# Designing a nanobody against a Corchorus TF-B3 domain-containing protein

The target is a TF-B3 domain-containing protein from Corchorus.

Target sequence: MKLFEKVLTQTDIEKRLAVPTASLPQLGFGNGHANHYVDLVVKDSTERVWSFRCSTRLTGNHPKPYLSSGWLEFVQTKGLAINDVLHLYKEEDEASGAQFRIKVQRNISLFGQPIWADL

Starting nanobody, numbered sequentially along the chain: QVQLVESGGGLVQAGGSLRLSCAASGSISGIVVRGWYRQAPGKQRELVAAIFLGGKTYYADSVKGRFTISRDNAKNTVYLQMNSLKPGDTAVYYCNLLKIYYKKEDHYWGQGTQVTVSS

A model of the two together, with the target as the first chain:
């Protein structure tokens, strides 16, 4: 099940990933913990496991969730750039050892043909 | 600096099969697309088949159903199985890798291997 899809911005690649507020319930906020964060175990297209911290900033009465810990390492390792597309899914194979799957894609040209490549 | 060693070309009768191999060595992290291109005399180099990091494949219409691209990640090797070969498949076949860094994309090419299909 897809949680969200996002075109990456300059802030996302330089600082932190802003997360759509609508996805908060499926990320595990409110599961009996009084924490301002949830740690996510996420598997990528190469089956590598990543650990991200999703934190919430309050601006007035509205949560502003973002990925912080682990995110910039992911950006650097994958070579992510502005306009790359991030997809986050709930993991459907409970034997995988992760709760989520992440896919990042770039539009590339192979001899004039545009193709979305997994990163 | 990535080094590519191609093998498996040669002379074959129409209807026959060949398997091309391309072994990669050196700095191979960040490779997101591996592919085979071909160039016949007097023609432009064309994409034949590609395999993406997540396992998705692409084939030119002219080879669909006859050629199969595959990989062995442990050996850093990509293969092209070519079945039902036609004289029109005669070309120099080149291995190509696309490596992605932050805001940079590099292609690495093999020296090419000749495939000749006699009628």
């Amino acid at each position: 099940m897809k949680l969200f899809e996002k075109v990456l911005t300059q802030t996302d690649i330089e600082k932190r990933l802003a997360v759509p507020t609508a996805s908060l319930p499926q990320l595990g906020f409110g599961n009996g913990h009084a924490n301002h964060y949830v740690d996510l175990v996420v598997k990528d297209s190469t089956e590598r496991v990543w650990s991200f911290r999703c934190s919430t900033r309050l601006t007035g009465n509205h949560p502003k969730p973002y990925l912080s810990s682990g995110w910039l390492e992911f950006v650097q390792t994958k070579g992510l750039a502005i306009n790359d597309v991030l997809h986050l899914y709930k993991e459907e194979d409970e034997a995988s050892g992760a709760q989520f799957r992440i896919k990042v894609q770039r539009n590339i040209s192979l001899f004039g043909q545009p193709i979305w490549a997994d990163l | 600096q990535v080094q590519l060693v191609e093998s498996g070309g040669g002379l074959v009768q129409a209807g026959g099969s060949l398997r091309l191999s391309c072994a990669a060595s050196g700095s191979i992290s960040g490779i997101v697309v591996r592919g085979w291109y071909r160039q016949a005399p007097g023609k432009q180099r064309e994409l034949v088949a590609a395999i993406f990091l997540g396992g998705k494949t692409y084939y030119a219409d002219s080879v669909k159903g006859r050629f199969t691209i595959s990989r062995d990640n442990a050996k850093n090797t990509v293969y092209l199985q070519m079945n039902s070969l036609k004289p029109g498949d005669t070309a120099v076949y080149y291995c190509n890798l696309l490596k992605i860094y932050y805001k940079k994309e590099d292609h690495y090419w093999g020296q090419g291997t000749q495939v000749t299909v006699s009628s």

All structures and binding effects described here are computed predictions, not measurements.

## CDR1, CDR2 and the target's C-terminal stretch

Phe52→Trp + Gly54→Asn + Tyr102→Gln comes out behind the starting baseline in the prediction. Phe52 in CDR2 originally rests against the target's Ile115 and Ala117, while the binder's Gly54 and Tyr102 make only glancing contact. The mutant cannot be placed reliably, so the cause is unclear.

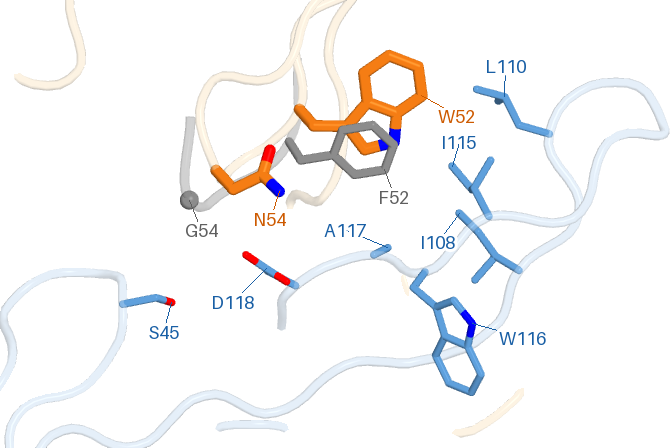
Phe52→Trp and Gly54→Asn near the target's Ile115, Ala117 and Asp118, with old side chains gray, new ones orange and target residues blue. In every panel, a dashed line is a polar contact in that particular model; only those that persist from model to model count as bonds in the text.

Phe52→Trp + Leu53→Thr + Tyr102→Phe is also predicted to be harmful, again without a dependable binding geometry. Threonine shortens a side chain that lay against the target's Thr46 and Leu119. The bulky Trp52 recurs here, but no design tests it alone.

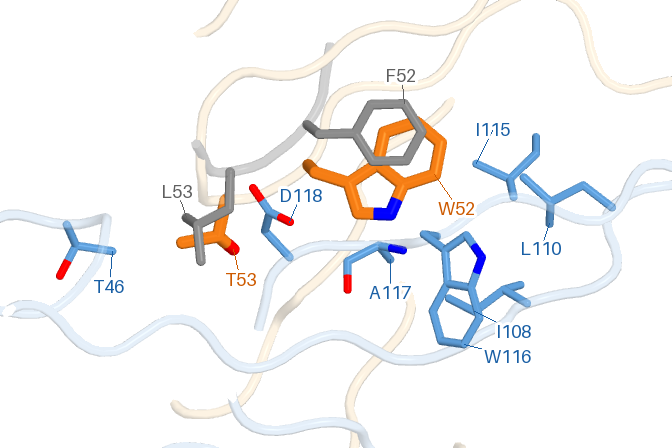
Phe52→Trp and Leu53→Thr beside the target's Thr46, Ile115 and Ala117.

Tyr58→Phe is predicted to be harmless but no gain, and the baseline stays. It removes the hydroxyl from a CDR2 residue that hydrogen-bonds to the target's Gln113. That bond may be dispensable, though the mutant's placement is uncertain.

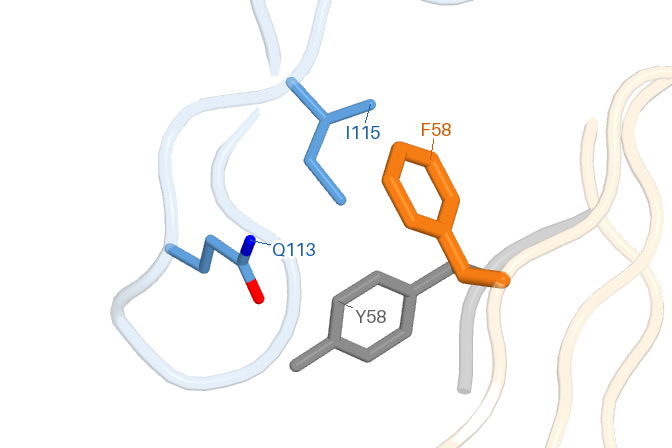
Tyr58→Phe with the target's Gln113 and Ile115.

Leu53→Gly + Tyr58→Ile + Glu105→Lys falls behind in the prediction. It removes the side chain touching the target's Leu119, the hydrogen-bonding group facing Gln113 and the acid paired with Arg106. Any of these could matter, and no trustworthy complex emerges to separate them.

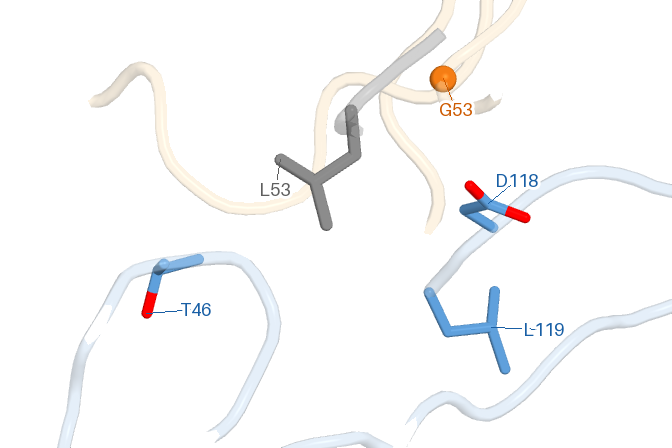
Leu53→Gly near the target's Thr46, Asp118 and Leu119.

On its own, Val32→Phe is predicted to be harmful. This CDR1 valine sits against the target's last residue, Leu119. A ring may be too large there, although the new arrangement is too uncertain to show a clash.

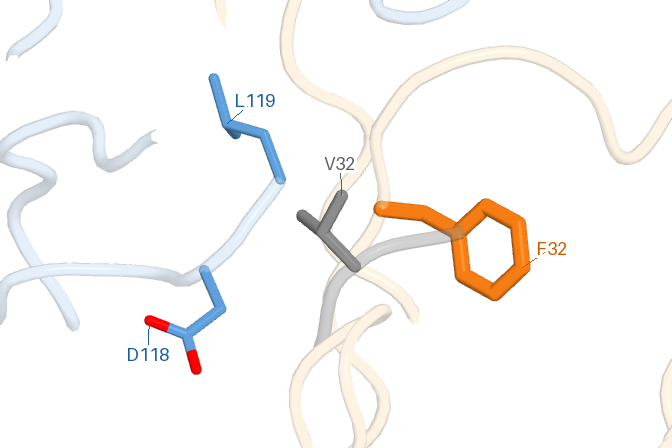
Val32→Phe next to the target's Asp118 and Leu119.

Leu53→Phe likewise comes out behind in the prediction, with no settled placement. Phenylalanine keeps the hydrophobic character, so perhaps its rigid ring suits the space by the target's Thr46 and Leu119 less well than leucine does.

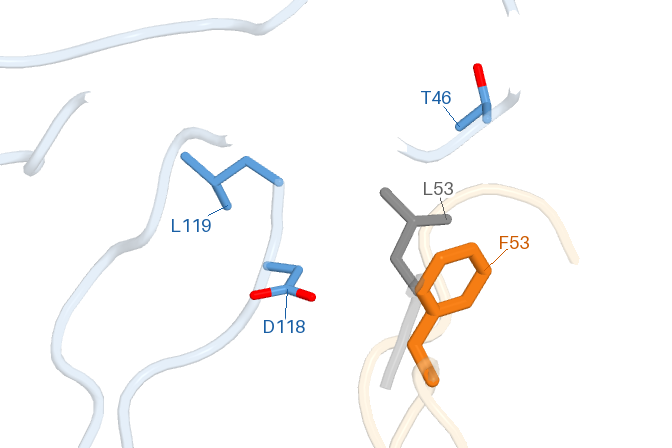
Leu53→Phe with the target's Thr46, Asp118 and Leu119.

## The CDR3 loop

Lys99→His comes out far ahead in the prediction and becomes the baseline. Neither side chain makes lasting contact with the target. However, the binder's nearby Tyr101 now hydrogen-bonds to the backbone of the target's Gln76 and lies against Lys78 and Gly79, at the end of a helix. The effect appears indirect, perhaps through a change in how CDR3 sits.

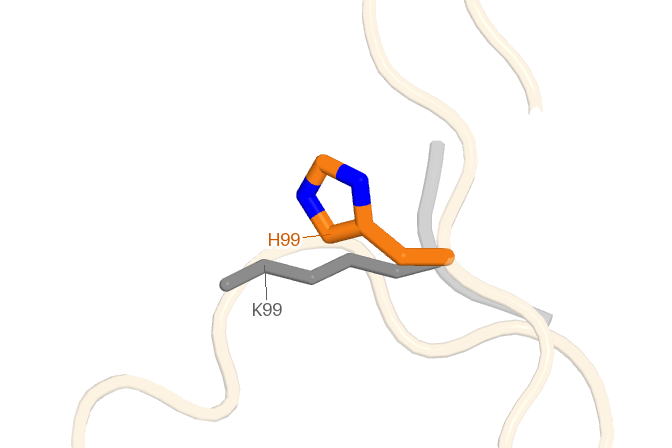
Lys99→His, with no target residue close enough to be drawn.

Gly54→Ser + Tyr58→Ser + Tyr102→Pro is predicted to be very harmful, and no reliable complex forms. In the baseline, the binder's Gly54 and Tyr58 only graze the target, whereas Tyr102 uses its backbone to hydrogen-bond with the target's Gly79 and Arg106. Proline lacks an amide hydrogen and restricts the backbone, making it a plausible but unisolated cause.

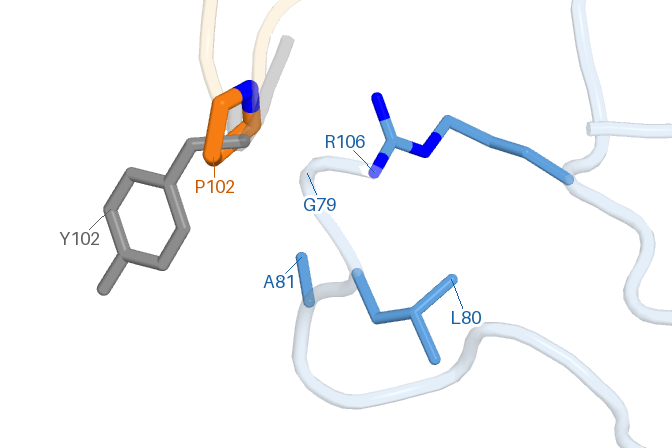
Tyr102→Pro among the target's Gly79, Leu80, Ala81 and Arg106.

## CDR2 and the target's hydrophobic patch

Leu53→Arg + Tyr58→Met + Tyr59→Glu is predicted to be helpful, and all three carry forward into the baseline. Arg53 keeps contact with the target's Thr46 and Leu119 and adds a hydrogen bond to the Leu119 backbone, despite approaching the positively charged Lys78. Met58 settles against the target's Phe111 and Ile115, where tyrosine only brushed Gln113. Glu59 grazes the target's Phe111, while the binder's Tyr37 loses contact with it. The credit cannot be divided among the mutations.

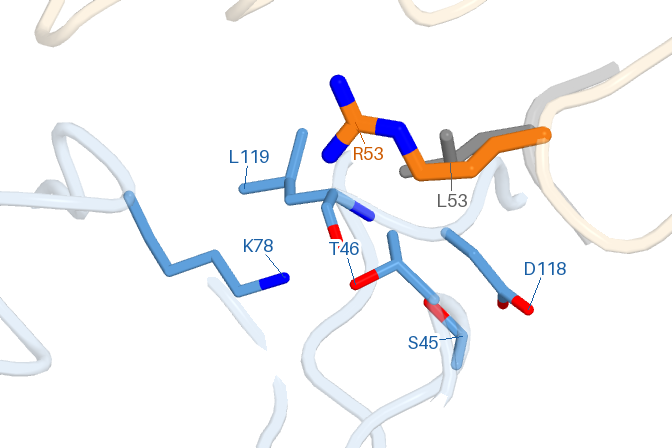
Leu53→Arg near the target's Thr46, Lys78 and Leu119.

With Met58→Trp, the design comes out behind in the prediction. Tryptophan gives up the target's Phe111 and Ile115 for a faint contact with Gln113, and the binder's Phe52 loses Ala117. Gains elsewhere evidently do not compensate. Flexible methionine probably fits this patch better than a broad, rigid ring.

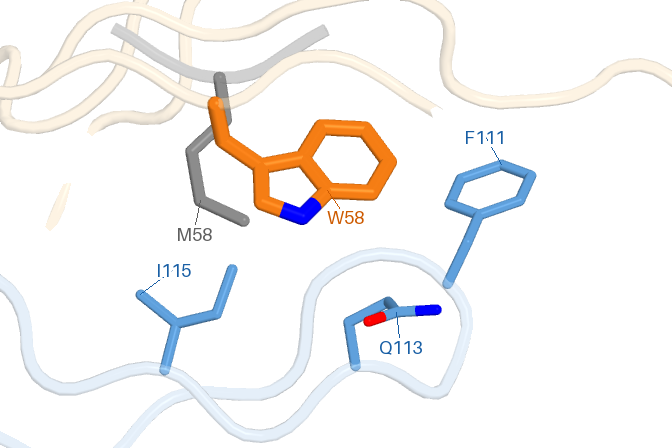
Met58→Trp with the target's Phe111, Gln113 and Ile115.

Phe52→Leu comes out ahead in the prediction and joins the baseline. Leucine touches the target's Leu110, Ile115 and Ala117 more lightly than phenylalanine did, but the binder's Met58 now reaches Leu110. The smaller residue may let its neighbor settle into the patch.

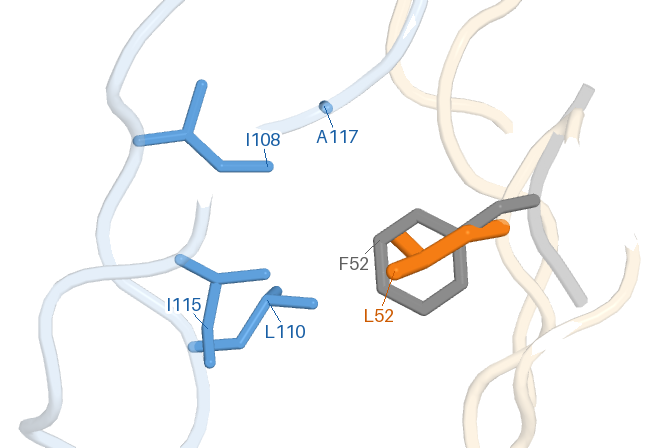
Phe52→Leu facing the target's Leu110, Ile115 and Ala117.

The prediction puts Val33→Ile + Ala50→Gly + Arg53→Gln far behind. Ile33 adds the target's Ile108 to its Leu110 contact, while Gly50 loses a light touch on Leu110. Gln53 keeps the bond to the target's Leu119 backbone and avoids the like charge at Lys78, but no longer nestles against Leu119. The binder's Tyr102 also loosens against Gly79. These losses may contribute, but none is isolated.

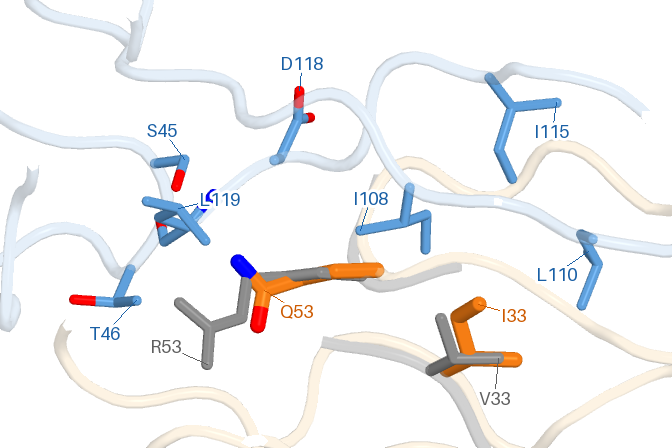
Arg53→Gln and Val33→Ile near the target's Ile108, Leu110 and Leu119.

## CDR3 and the surface around the target's Gly79 and Arg106

Tyr102→His is predicted to be harmless, leaving the baseline in place. Histidine preserves the backbone bonds to the target's Gly79 and Arg106 and adds a hydrogen bond to the Leu80 backbone, with no evident benefit. This suggests that the main chain does much of the work here.

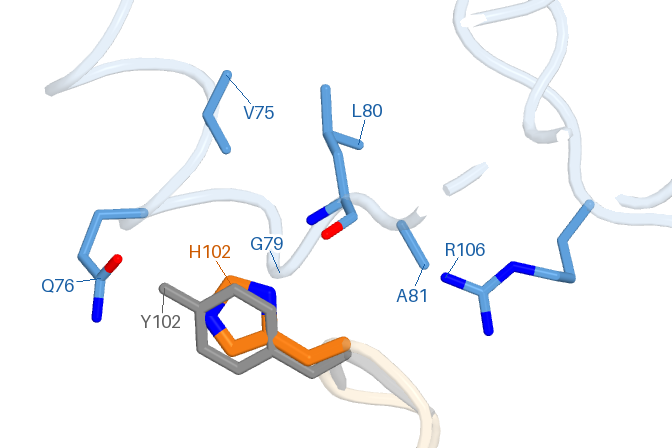
Tyr102→His with the target's Gly79, Leu80 and Arg106.

Leu52→Ile + Tyr102→Phe + Lys103→Arg comes out level in the prediction and is not kept. Ile52 sits more firmly on the target's Leu110, Ile115 and Ala117, Phe102 retains the backbone bonds, and Arg103 stays peripheral. The binder's Arg53 trades its bond to the target's Leu119 for one to Asp118. These conservative changes seem to rearrange contacts without a net gain.

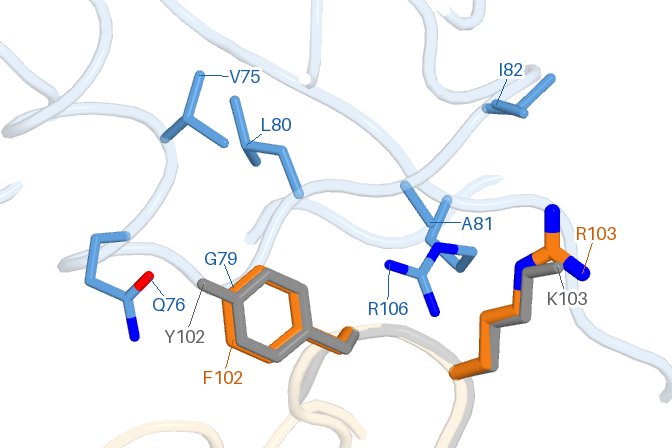
Tyr102→Phe and Lys103→Arg near the target's Gln76, Gly79, Ala81 and Ile82.

Ile100→Trp + Tyr102→Ala + Lys103→Leu is predicted to be strongly harmful. Trp100 adds the target's Ile108 to its Arg106 contact, and Leu103 meets Ala81. Ala102 keeps the backbone bonds but loses the close fit against the target's Gly79. Those bonds alone evidently do not secure a good prediction.

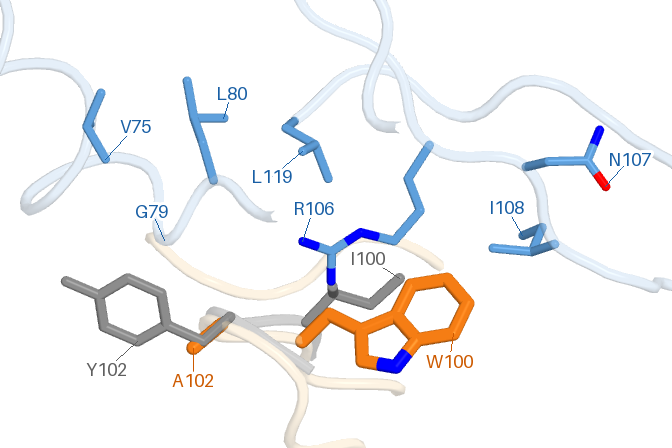
Tyr102→Ala and Ile100→Trp with the target's Gly79, Arg106 and Ile108.

Met58→Tyr + Ile100→Tyr + Lys103→Phe also lands far behind in the prediction. Tyr58 touches the same target residues as methionine, Tyr100 gains the target's Ile108, and Phe103 gains Ala81. Meanwhile the binder's Val33 loses Leu110 and its Tyr101 loses Lys78. The added bulk may push other parts of the interface apart.

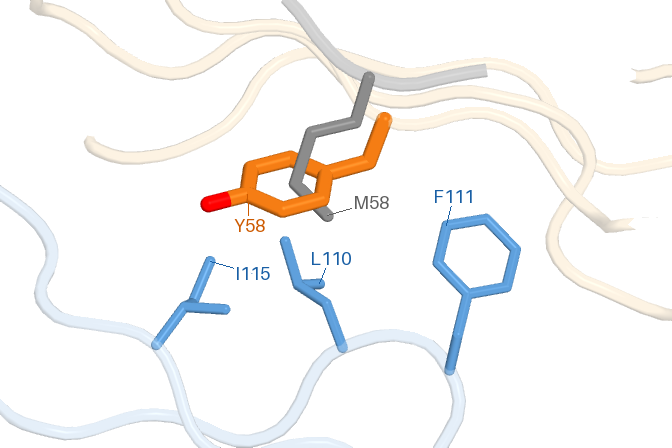
Met58→Tyr against the target's Leu110, Phe111 and Ile115.

Tyr101→Phe is predicted to be harmless, and the baseline is unchanged. Contact with the target's Gln76 disappears, hydrogen bond included, but the ring stays against Lys78 and Gly79. The ring therefore seems to matter more than the hydroxyl.

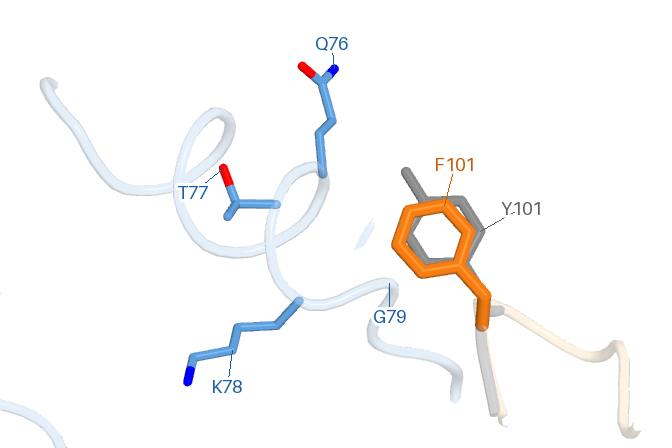
Tyr101→Phe beside the target's Gln76, Lys78 and Gly79.

Ile100→Phe + Tyr101→Ser + Tyr102→Phe comes out far behind in the prediction. Phe100 gains the target's Ile108 and Leu119, but Ser101 merely brushes Gly79 and Phe102 loses the backbone bonds. Phe102 kept those bonds in an earlier design, so the changes at 100 and 101 are the likelier causes.

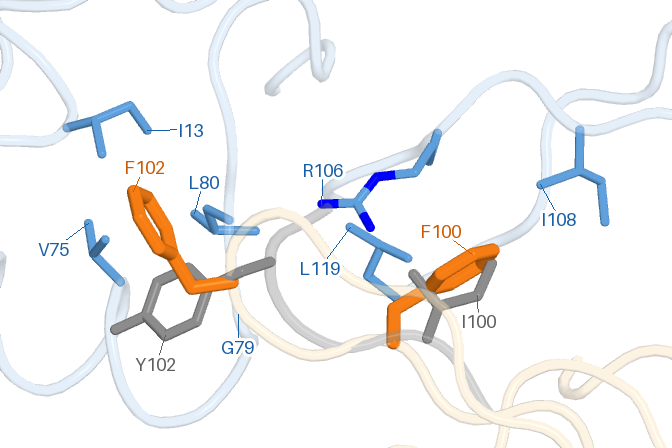
Tyr102→Phe and Ile100→Phe near the target's Gly79, Arg106, Ile108 and Leu119.

## What the target asks of a binder

The best design carries Phe52→Leu + Leu53→Arg + Tyr58→Met + Tyr59→Glu + Lys99→His. It comes out far ahead of the start in the prediction, with a confidently modelled interface.

Final sequence: QVQLVESGGGLVQAGGSLRLSCAASGSISGIVVRGWYRQAPGKQRELVAAILRGGKTMEADSVKGRFTISRDNAKNTVYLQMNSLKPGDTAVYYCNLLHIYYKKEDHYWGQGTQVTVSS

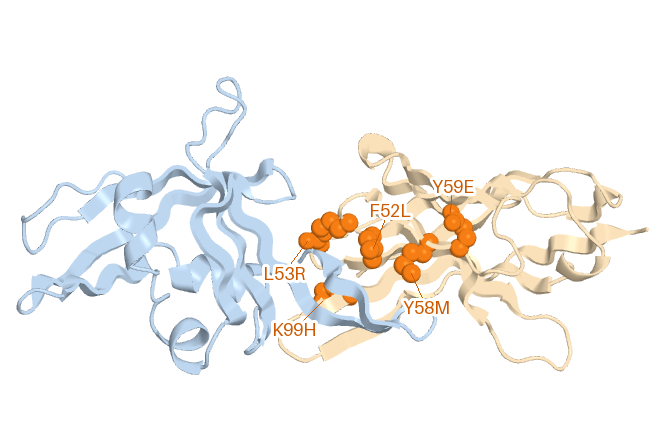
The final complex, with the target pale blue, the binder pale orange and side chains that differ from the start as orange spheres.

At the target's Leu110, Phe111 and Ile115, the predictions favor moderately sized hydrophobic side chains: Met58 and Leu52 on the binder, supported by Val33, Leu47 and Ala60. The binder's Arg53 offers both nonpolar contact and a hydrogen bond to the target's Leu119, though it is never tested alone.

In CDR3, they favor His99 over lysine, an aromatic ring at 101 against the target's Lys78 and Gly79, and Ile100 against Arg106. Position 102 needs a backbone able to bond with the target's Gly79 and Arg106, and tyrosine, histidine and phenylalanine can all serve.

The predictions disfavor phenylalanine at binder positions 32 and 53 and tryptophan at 58. Aromatics at 100, serine at 101, and proline or alanine at 102 also look risky, though each appears only alongside other mutations. Extra contact from a larger side chain is no guarantee of better predicted binding.